# Shaping a nanobody against an AraC family regulator

The target is an AraC family transcriptional regulator from Eubacteriales, possibly just one domain of it.

Target sequence: MRNFYVLATALDYIENNICNNFSLDVVAKVCSSSLSNLHKLFSYAFGYSIKDYIQRRRHSLACHDLVTTKMSILDIAIKYQYNSHEVFIRAFKKLRGESPSTYRKNHSLPNLYQS

Starting nanobody: QVQLVESGGGLVQPGGRLRLSCAASGFIYSIRLVQWYRQSPGTERELVAAILLLNGLTDYGDSVKGRFTISRDNAKTTVYLEMNSLKPEDTATYYCSAWANGKFYWGRGTQVTVSS

This is the structural model for those sequences.
């Protein structure tokens, strides 16, 4: 049961700071836990690392911004703390299989006249 | 900021079943963890069950494992405690608790009485 509290605290910090730069040591400190224990808990709860969790969450939110906003690819990369536009594109394509611009084109609904 | 209301308590015979509900309102999107606690007069509060809302991962106290099930609705606004094979020892006030933004929120409790 204490492990669920540590997980909840970590998830809360990560989600509230998903667009900010932060270290995993800060997350561990906020949880009053060791970084080693935090890695074990994320593996147990999700089947992947805390770094992978953050990457997956940033990717998911970037996908949402791509289809629901007019933000540029560069502005999305900056929002989610990618080191550069090119780093974001490469990471997105690795996870998704297509570029951010192609994803937006394929998944955004056009404005249509309804009569 | 978060309000919790328990319901579904009552009087039931040994071996019976009840379902408790915990309805959340307010800033519900920030809730990460929901727990059920119980307390009998003169005893410490006992953690009964927990659910991590993001992925639905659950855990249980040893005294209820296999008999109680915690679950959530699709909207994540209500958390349930399904209680089966109830025993006189399960008689207590049951409290719902939510952890959000570094703070625990508590409901006022619902009474469960298991008696012949």
């Amino acid at each position: 049961m204490r492990n669920f509290y540590v997980l909840a605290t970590a998830l809360d910090y990560i989600e509230n700071n998903i667009c900010n730069n932060f270290s995993l040591d800060v997350v561990a400190k906020v949880c009053s836990s060791s970084l080693s224990n935090l890695h074990k808990l994320f593996s147990y709860a999700f089947g992947y690392s805390i770094k992978d969790y953050i990457q997956r969450r940033r990717h998911s939110l970037a996908c949402h911004d791509l289809v629901t906003t007019k933000m540029s690819i560069l502005d999305i990369a900056i929002k989610y703390q990618y080191n550069s536009h090119e780093v974001f594109i490469r990471a997105f394509k690795k996870l998704r299989g297509e570029s951010p611009s192609t994803y937006r084109k394929n998944h955004s609904l056009p404005n249509l006249y309804q009569s | 900021q978060v309000q919790l209301v328990e319901s579904g308590g009552g009087l039931v015979q040994p071996g019976g079943r009840l379902r408790l509900s915990c309805a959340a309102s307010g800033f519900i999107y920030s809730i990460r963890l929901v727990q059920w606690y119980r307390q009998s007069p003169g005893t410490e509060r006992e953690l009964v069950a927990a659910i991590l809302l993001l992925n639905g991962l659950t855990d249980y106290g040893d005294s209820v494992k296999g008999r109680f099930t915690i679950s959530r609705d699709n909207a994540k606004t209500t958390v349930y405690l399904e209680m089966n094979s109830l025993k006189p020892e399960d008689t207590a006030t049951y409290y719902c608790s939510a952890w959000a933004n570094g703070k625990f929120y508590w409901g006022r409790g619902t009474q469960v009485t298991v008696s012949s």

Numbering is sequential along each chain, with no antibody scheme applied. The target's site is largely helical, with nonpolar Phe4, Leu7, Ala8, Leu11 and Phe46 alongside acidic Asp12 and Glu15. All structures and binding outcomes here are computed, and none is measured. Each candidate is compared with the parent, the best design so far.

## 1. Leu57 to Pro

What happens when Leu57 in the binder's CDR2 becomes Pro? The replacement is predicted to be damaging. Leucine rests against the target's Phe4, Tyr44 and Ala45, whereas the candidate finds no reliable pose. Proline's short, constrained ring may cover that patch poorly.

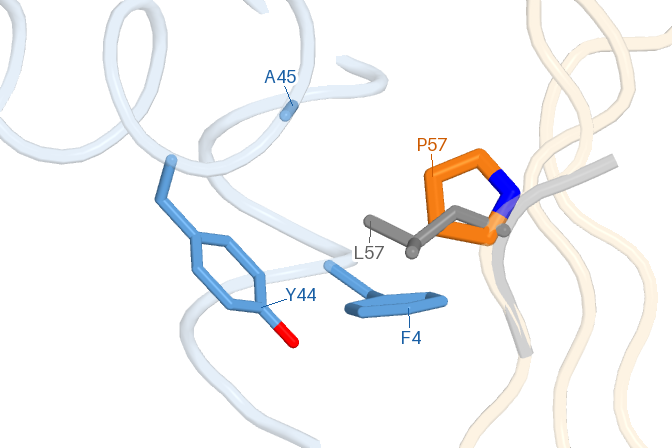
Leu57 (gray) to Pro (orange), overlaid on the earlier pose, with target Phe4, Tyr44 and Ala45 (blue). In every panel, a dashed line is a polar contact in that particular model; the text follows the consensus of the predictions, so the two can differ.

## 2. Ala50 to Lys

How does Lys fare in place of CDR2's Ala50? The modelled interface deteriorates. Alanine touches the target's Met1; with lysine, the binder's placement becomes uncertain, perhaps because a long, charged chain crowds this spot.

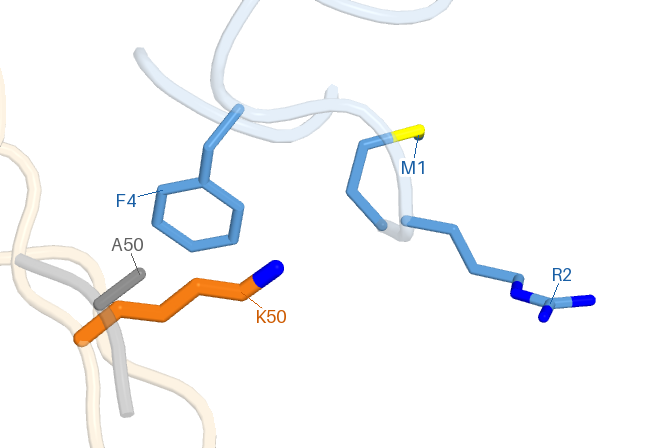
Ala50 to Lys, with target Met1, Arg2 and Phe4.

## 3. Arg32 to Ile, Trp99 to Gln

Suppose CDR1's Arg32 becomes Ile and CDR3's Trp99 becomes Gln? The modelled interface improves, making this the parent. Position 32 gives up a salt bridge to target Asp12 and trades Ala8 for Leu11, a natural partner for isoleucine. Position 99 leaves target Tyr5, Ala8 and Thr9 for Asp12. The pose also shifts, and neither replacement can be credited alone.

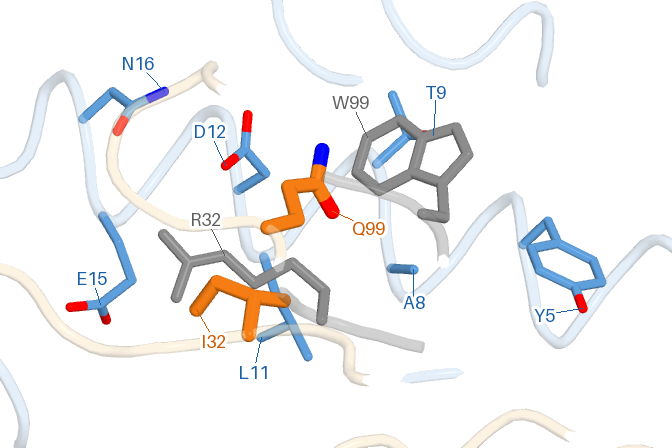
Arg32 to Ile and Trp99 to Gln, with target Tyr5, Ala8, Leu11, Asp12 and Glu15.

## 4. Gln99 to Leu

And if the binder's Gln99 becomes Leu? This is predicted to be tolerated, without gain, so the parent stays. The side chain moves from target Asp12 to Leu11 and Glu15 as the pose shifts. Contacts made and broken elsewhere may cancel out.

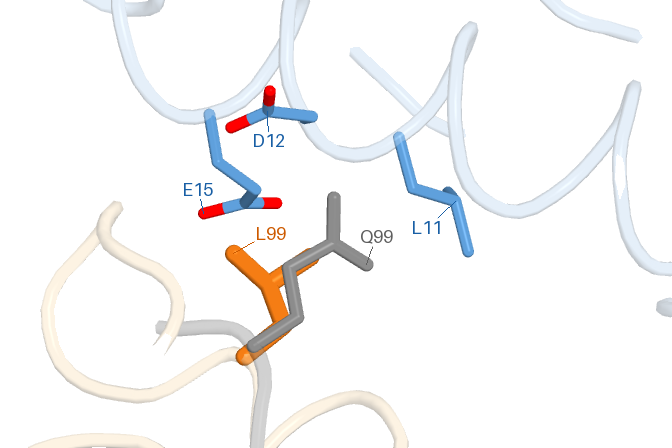
Gln99 to Leu, with the old binder overlaid on the new pose, near target Leu11, Asp12 and Glu15.

## 5. Ser30 to Arg

What does Arg do at CDR1's Ser30? The modelled interface is about unchanged, and serine stays. Serine only grazes target Glu15 and Arg57. Arginine forms a salt bridge with the first but approaches the positive charge of the second, which may offset the benefit.

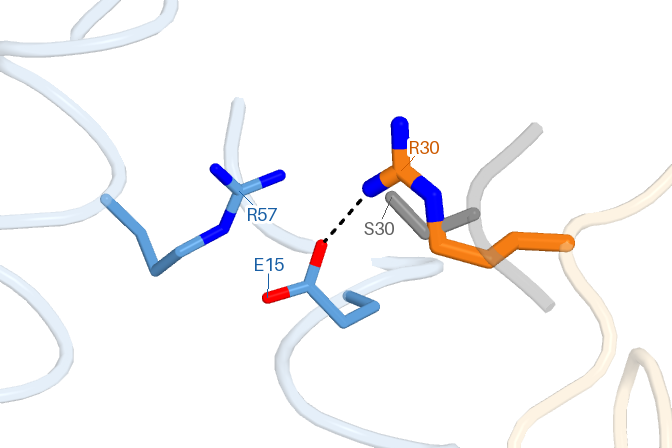
Ser30 to Arg, with target Glu15 and Arg57.

## 6. Gln35 to Leu

What follows from changing CDR1's Gln35 to Leu? The modelled interface deteriorates sharply. Glutamine brushes target Tyr5, while leucine makes no lasting contact. The pose shifts and binder Ile32 loses target Glu15, so glutamine may help position the binder indirectly.

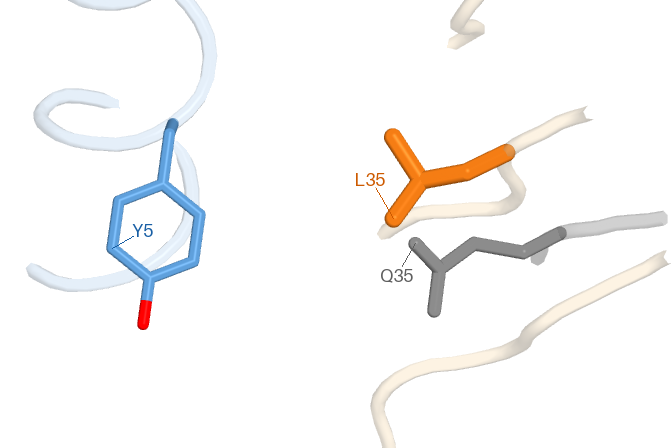
Gln35 to Leu, with target Tyr5.

## 7. Leu57 to Pro, Thr58 to Asn

What about Leu57 to Pro together with Thr58 to Asn in CDR2? The pair is predicted to be damaging. Position 57 exchanges the target's aromatic Phe4 and Tyr44 for little Ala45, while position 58 skims Phe4 either way. Proline is the likelier cause, having already fared poorly alone.

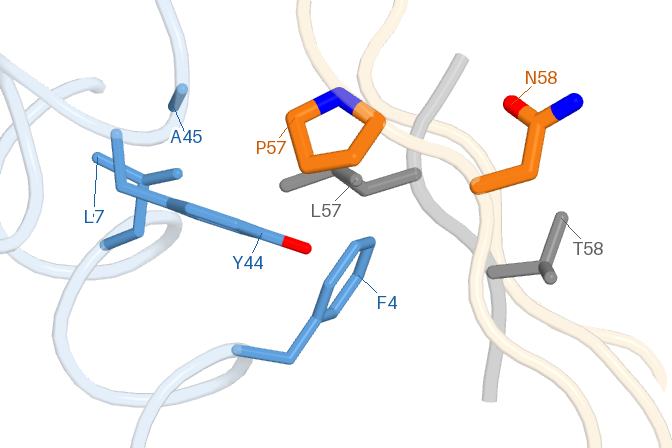
Leu57 to Pro and Thr58 to Asn, with target Phe4, Leu7, Tyr44 and Ala45.

## 8. Leu54 to Ile

How does CDR2 respond when Leu54 becomes Ile? The replacement is predicted to be advantageous and is carried forward. The parent's leucine touches target Leu11; isoleucine instead meets Phe46 and Tyr53, while binder Ile32 and Leu33 regain target Ala8. Branching closer to the backbone may seat the loop better against this nonpolar surface.

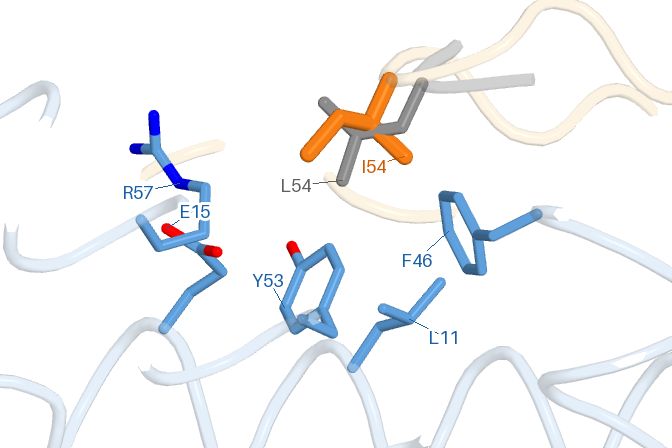
Leu54 to Ile, with target Leu11, Glu15, Phe46, Tyr53 and Arg57.

## 9. Leu33 to Arg

What if CDR1's Leu33 becomes Arg? This is predicted to be severely damaging. Both side chains lie against target Phe4 and Ala8, so the contacts alone do not explain it. A plausible cost is holding a charge against nonpolar partners, away from water.

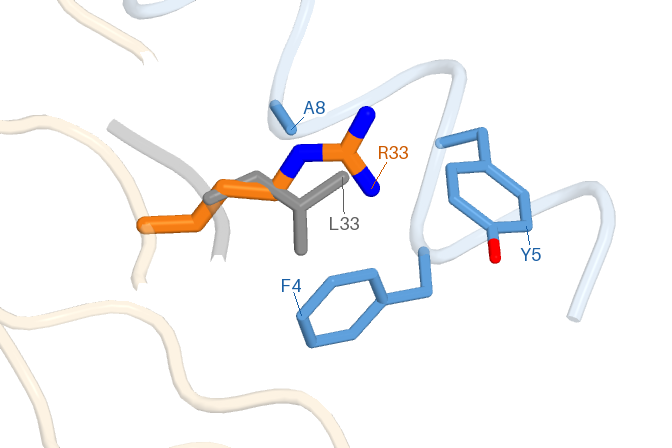
Leu33 to Arg, with target Phe4, Tyr5 and Ala8.

## 10. Ile54 to Gln

What does Gln make of the binder's Ile54 position? The modelled interface deteriorates. Glutamine keeps target Phe46 but loses Tyr53, and its polar amide probably suits this aromatic patch less well than a hydrocarbon does.

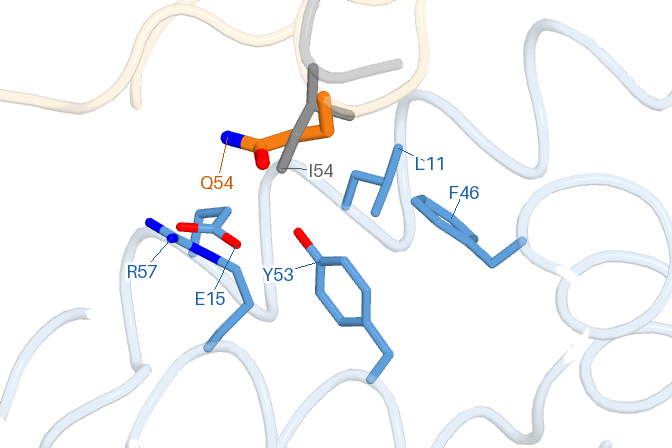
Ile54 to Gln, with target Leu11, Glu15, Phe46 and Tyr53.

## 11. Ile51 to Leu, Asn101 to Val

Now, Ile51 to Leu in CDR2 with Asn101 to Val in CDR3? Together they are predicted to be highly damaging, and no dependable pose emerges. In the parent, Ile51 hardly reaches target Phe4, while Asn101 touches target Asn16 and hydrogen bonds through its backbone to Asp12. Valine might disturb that polar arrangement, but either replacement could be responsible.

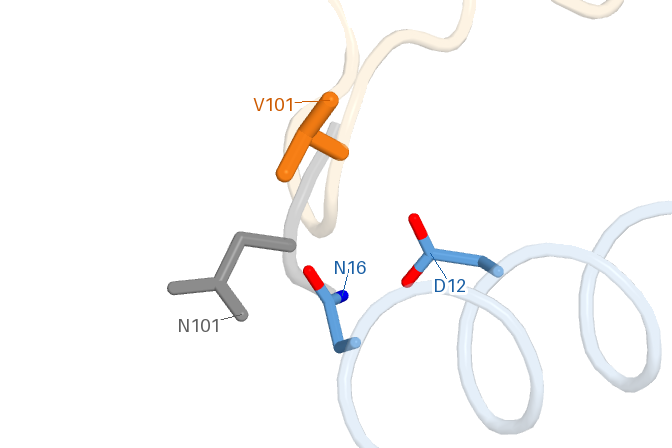
Asn101 to Val, with target Asp12 and Asn16.

## 12. Leu57 to Ile

What comes of turning the binder's Leu57 into Ile? The modelled interface deteriorates. Isoleucine retains target Phe4 and Ala45 but misses Tyr44, and binder Leu52 loses target Leu11. Since the two side chains are isomers, shape seems to matter here.

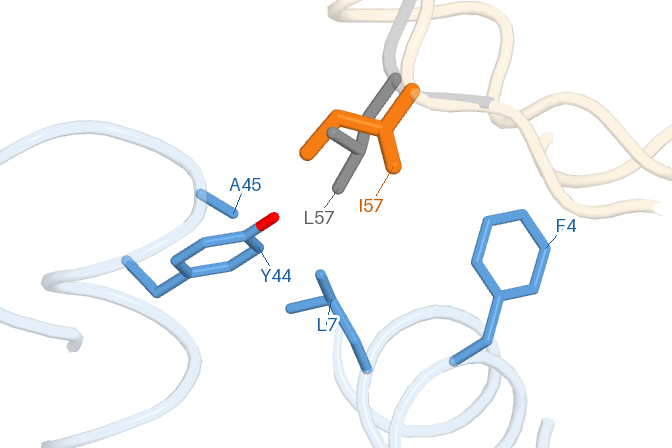
Leu57 to Ile, with target Phe4, Leu7, Tyr44 and Ala45.

## 13. Leu57 to Glu, Asn101 to Thr

How do the binder replacements Leu57 to Glu and Asn101 to Thr fare together? They are predicted to be damaging. Glutamate keeps only target Phe4, an unlikely partner for a charge. With threonine, the backbone hydrogen bond to target Asp12 disappears and contact with Asn16 fades. Both losses could contribute.

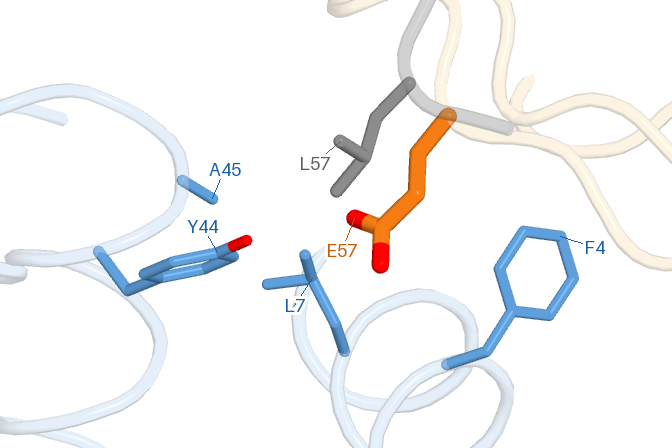
Leu57 to Glu, with target Phe4, Leu7, Tyr44 and Ala45.

## 14. Ile32 to Phe, Leu52 to Asp

Suppose CDR1's Ile32 becomes Phe and CDR2's Leu52 becomes Asp? The modelled interface deteriorates greatly, leaving no trustworthy pose. Ile32 spans target Ala8, Leu11, Asp12 and Glu15, and Leu52 covers Phe4, Leu7, Ala8 and Leu11. Added bulk at the first or a buried charge at the second could explain the result.

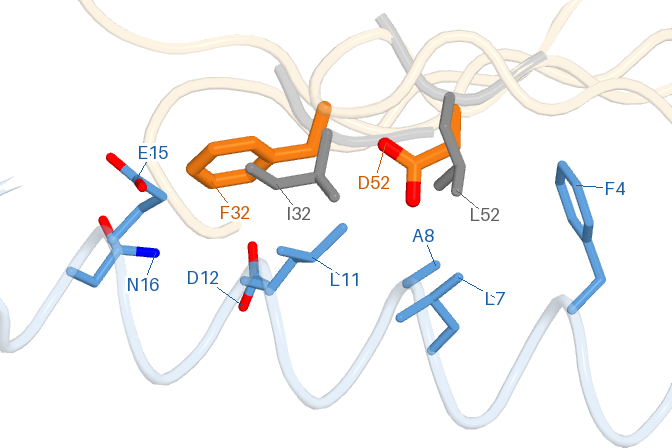
Ile32 to Phe and Leu52 to Asp, overlaid on the earlier pose, with target Phe4, Leu7, Ala8, Leu11, Asp12 and Glu15.

## 15. Leu52 to Phe

What happens with Phe in place of the binder's Leu52? It is predicted to be very damaging, and again the pose is unresolved. Phenylalanine is hydrophobic too, but its rigid ring may not fit where leucine nestles among target Phe4, Leu7, Ala8 and Leu11.

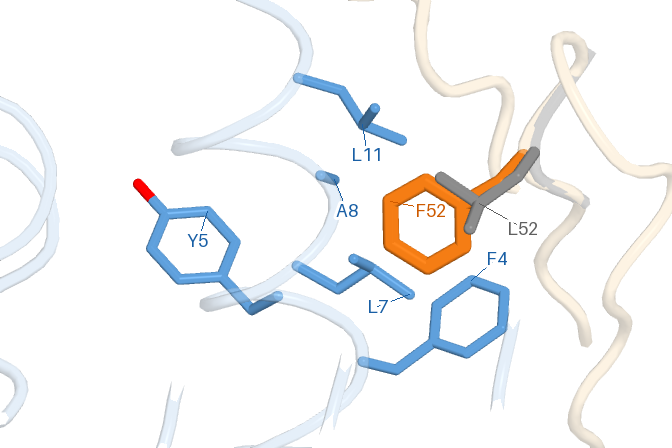
Leu52 to Phe, overlaid on the earlier pose, with target Phe4, Leu7, Ala8 and Leu11.

## 16. Tyr29 to Lys, Ala100 to Leu

What of Tyr29 to Lys in CDR1 with Ala100 to Leu in CDR3? The modelled interface deteriorates. Position 29 loses its faint contact with target Asn16, and position 100 still only grazes Asp12. The harm may be indirect, since binder Ile32 loses target Glu15 and binder Gln99 loses target Asp12.

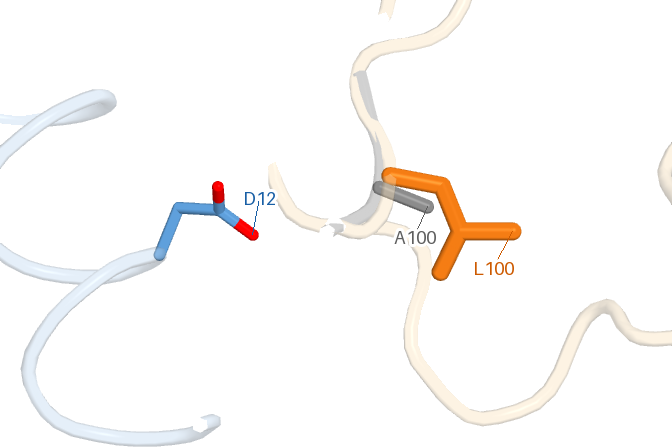
Ala100 to Leu, with target Asp12.

## 17. Phe104 to Trp

And Trp for Phe104 in CDR3? This is predicted to be strongly damaging. Phenylalanine brushes target Tyr5, and tryptophan holds no consistent contact. So small a difference leaves the large effect unexplained.

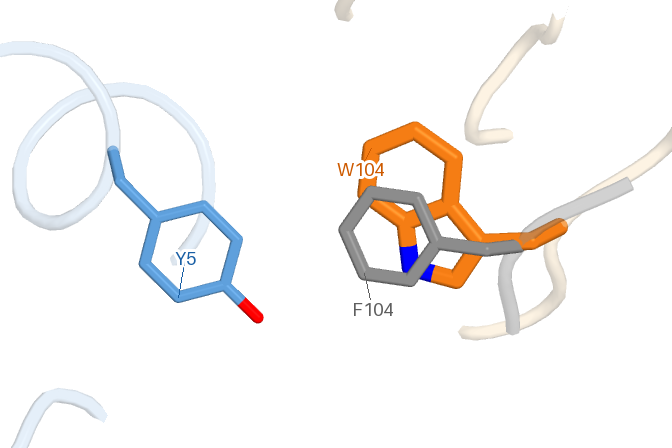
Phe104 to Trp, with target Tyr5.

## 18. Leu52 to Ile

What does Ile do in place of the binder's Leu52? The modelled interface improves, and the candidate becomes the parent. Isoleucine keeps target Phe4, Leu7 and Ala8 while releasing Leu11, which binder Ile54 picks up along with target Glu15. Binder Asp59 leaves target Met1 and forms a salt bridge with Arg2. The gain may come from this repacking across CDR2.

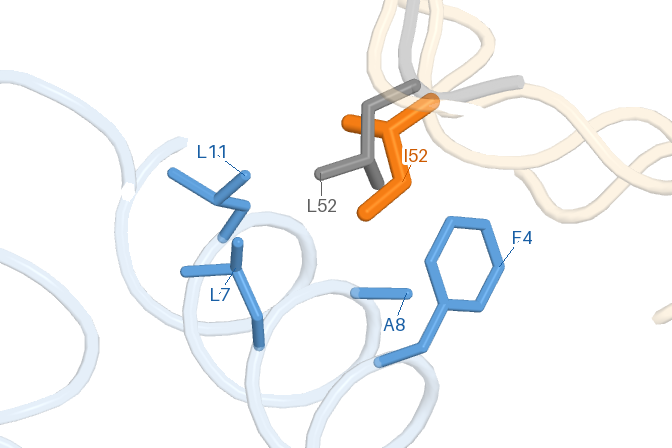
Leu52 to Ile, with target Phe4, Leu7, Ala8 and Leu11.

## What this target asks of a binder

The best design is candidate 18, carrying Arg32 to Ile, Leu52 to Ile, Leu54 to Ile and Trp99 to Gln. Its interface is confidently modelled and predicted to be far better than the starting one.

Final nanobody: QVQLVESGGGLVQPGGRLRLSCAASGFIYSIILVQWYRQSPGTERELVAAIILINGLTDYGDSVKGRFTISRDNAKTTVYLEMNSLKPEDTATYYCSAQANGKFYWGRGTQVTVSS

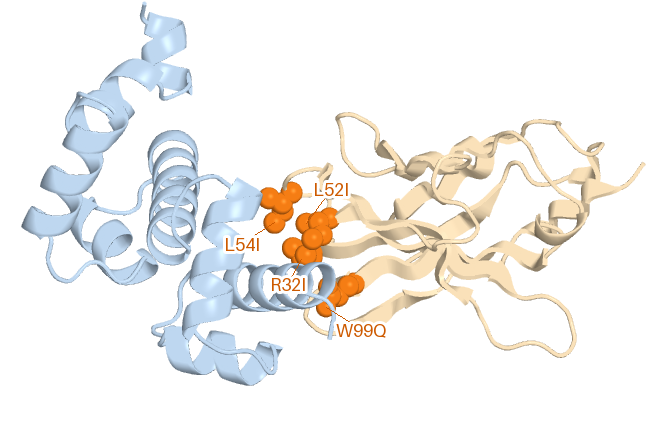
The final complex, with the target pale blue, the binder pale orange and side chains differing from the start as orange spheres.

The predictions favor medium-sized aliphatic side chains over the target's nonpolar face: binder Leu33, Ile52 and Leu57 around target Phe4, and binder Ile32 and Ile54 around target Leu11, with Ile54 also reaching Phe46. Branching matters, with isoleucine preferred at binder positions 52 and 54 but leucine at 57.

Polar contacts complete the model. Binder Asp59 pairs with target Arg2, while binder Gln99 and the backbones of Asn101 and Gly102 meet target Asp12, although leucine is also tolerated at 99.

In the binder, the predictions argue against arginine at 33, lysine at 50, an aromatic ring at 52, a polar amide at 54 and proline at 57. They also favor retaining Gln35 and Phe104, however little these touch the target.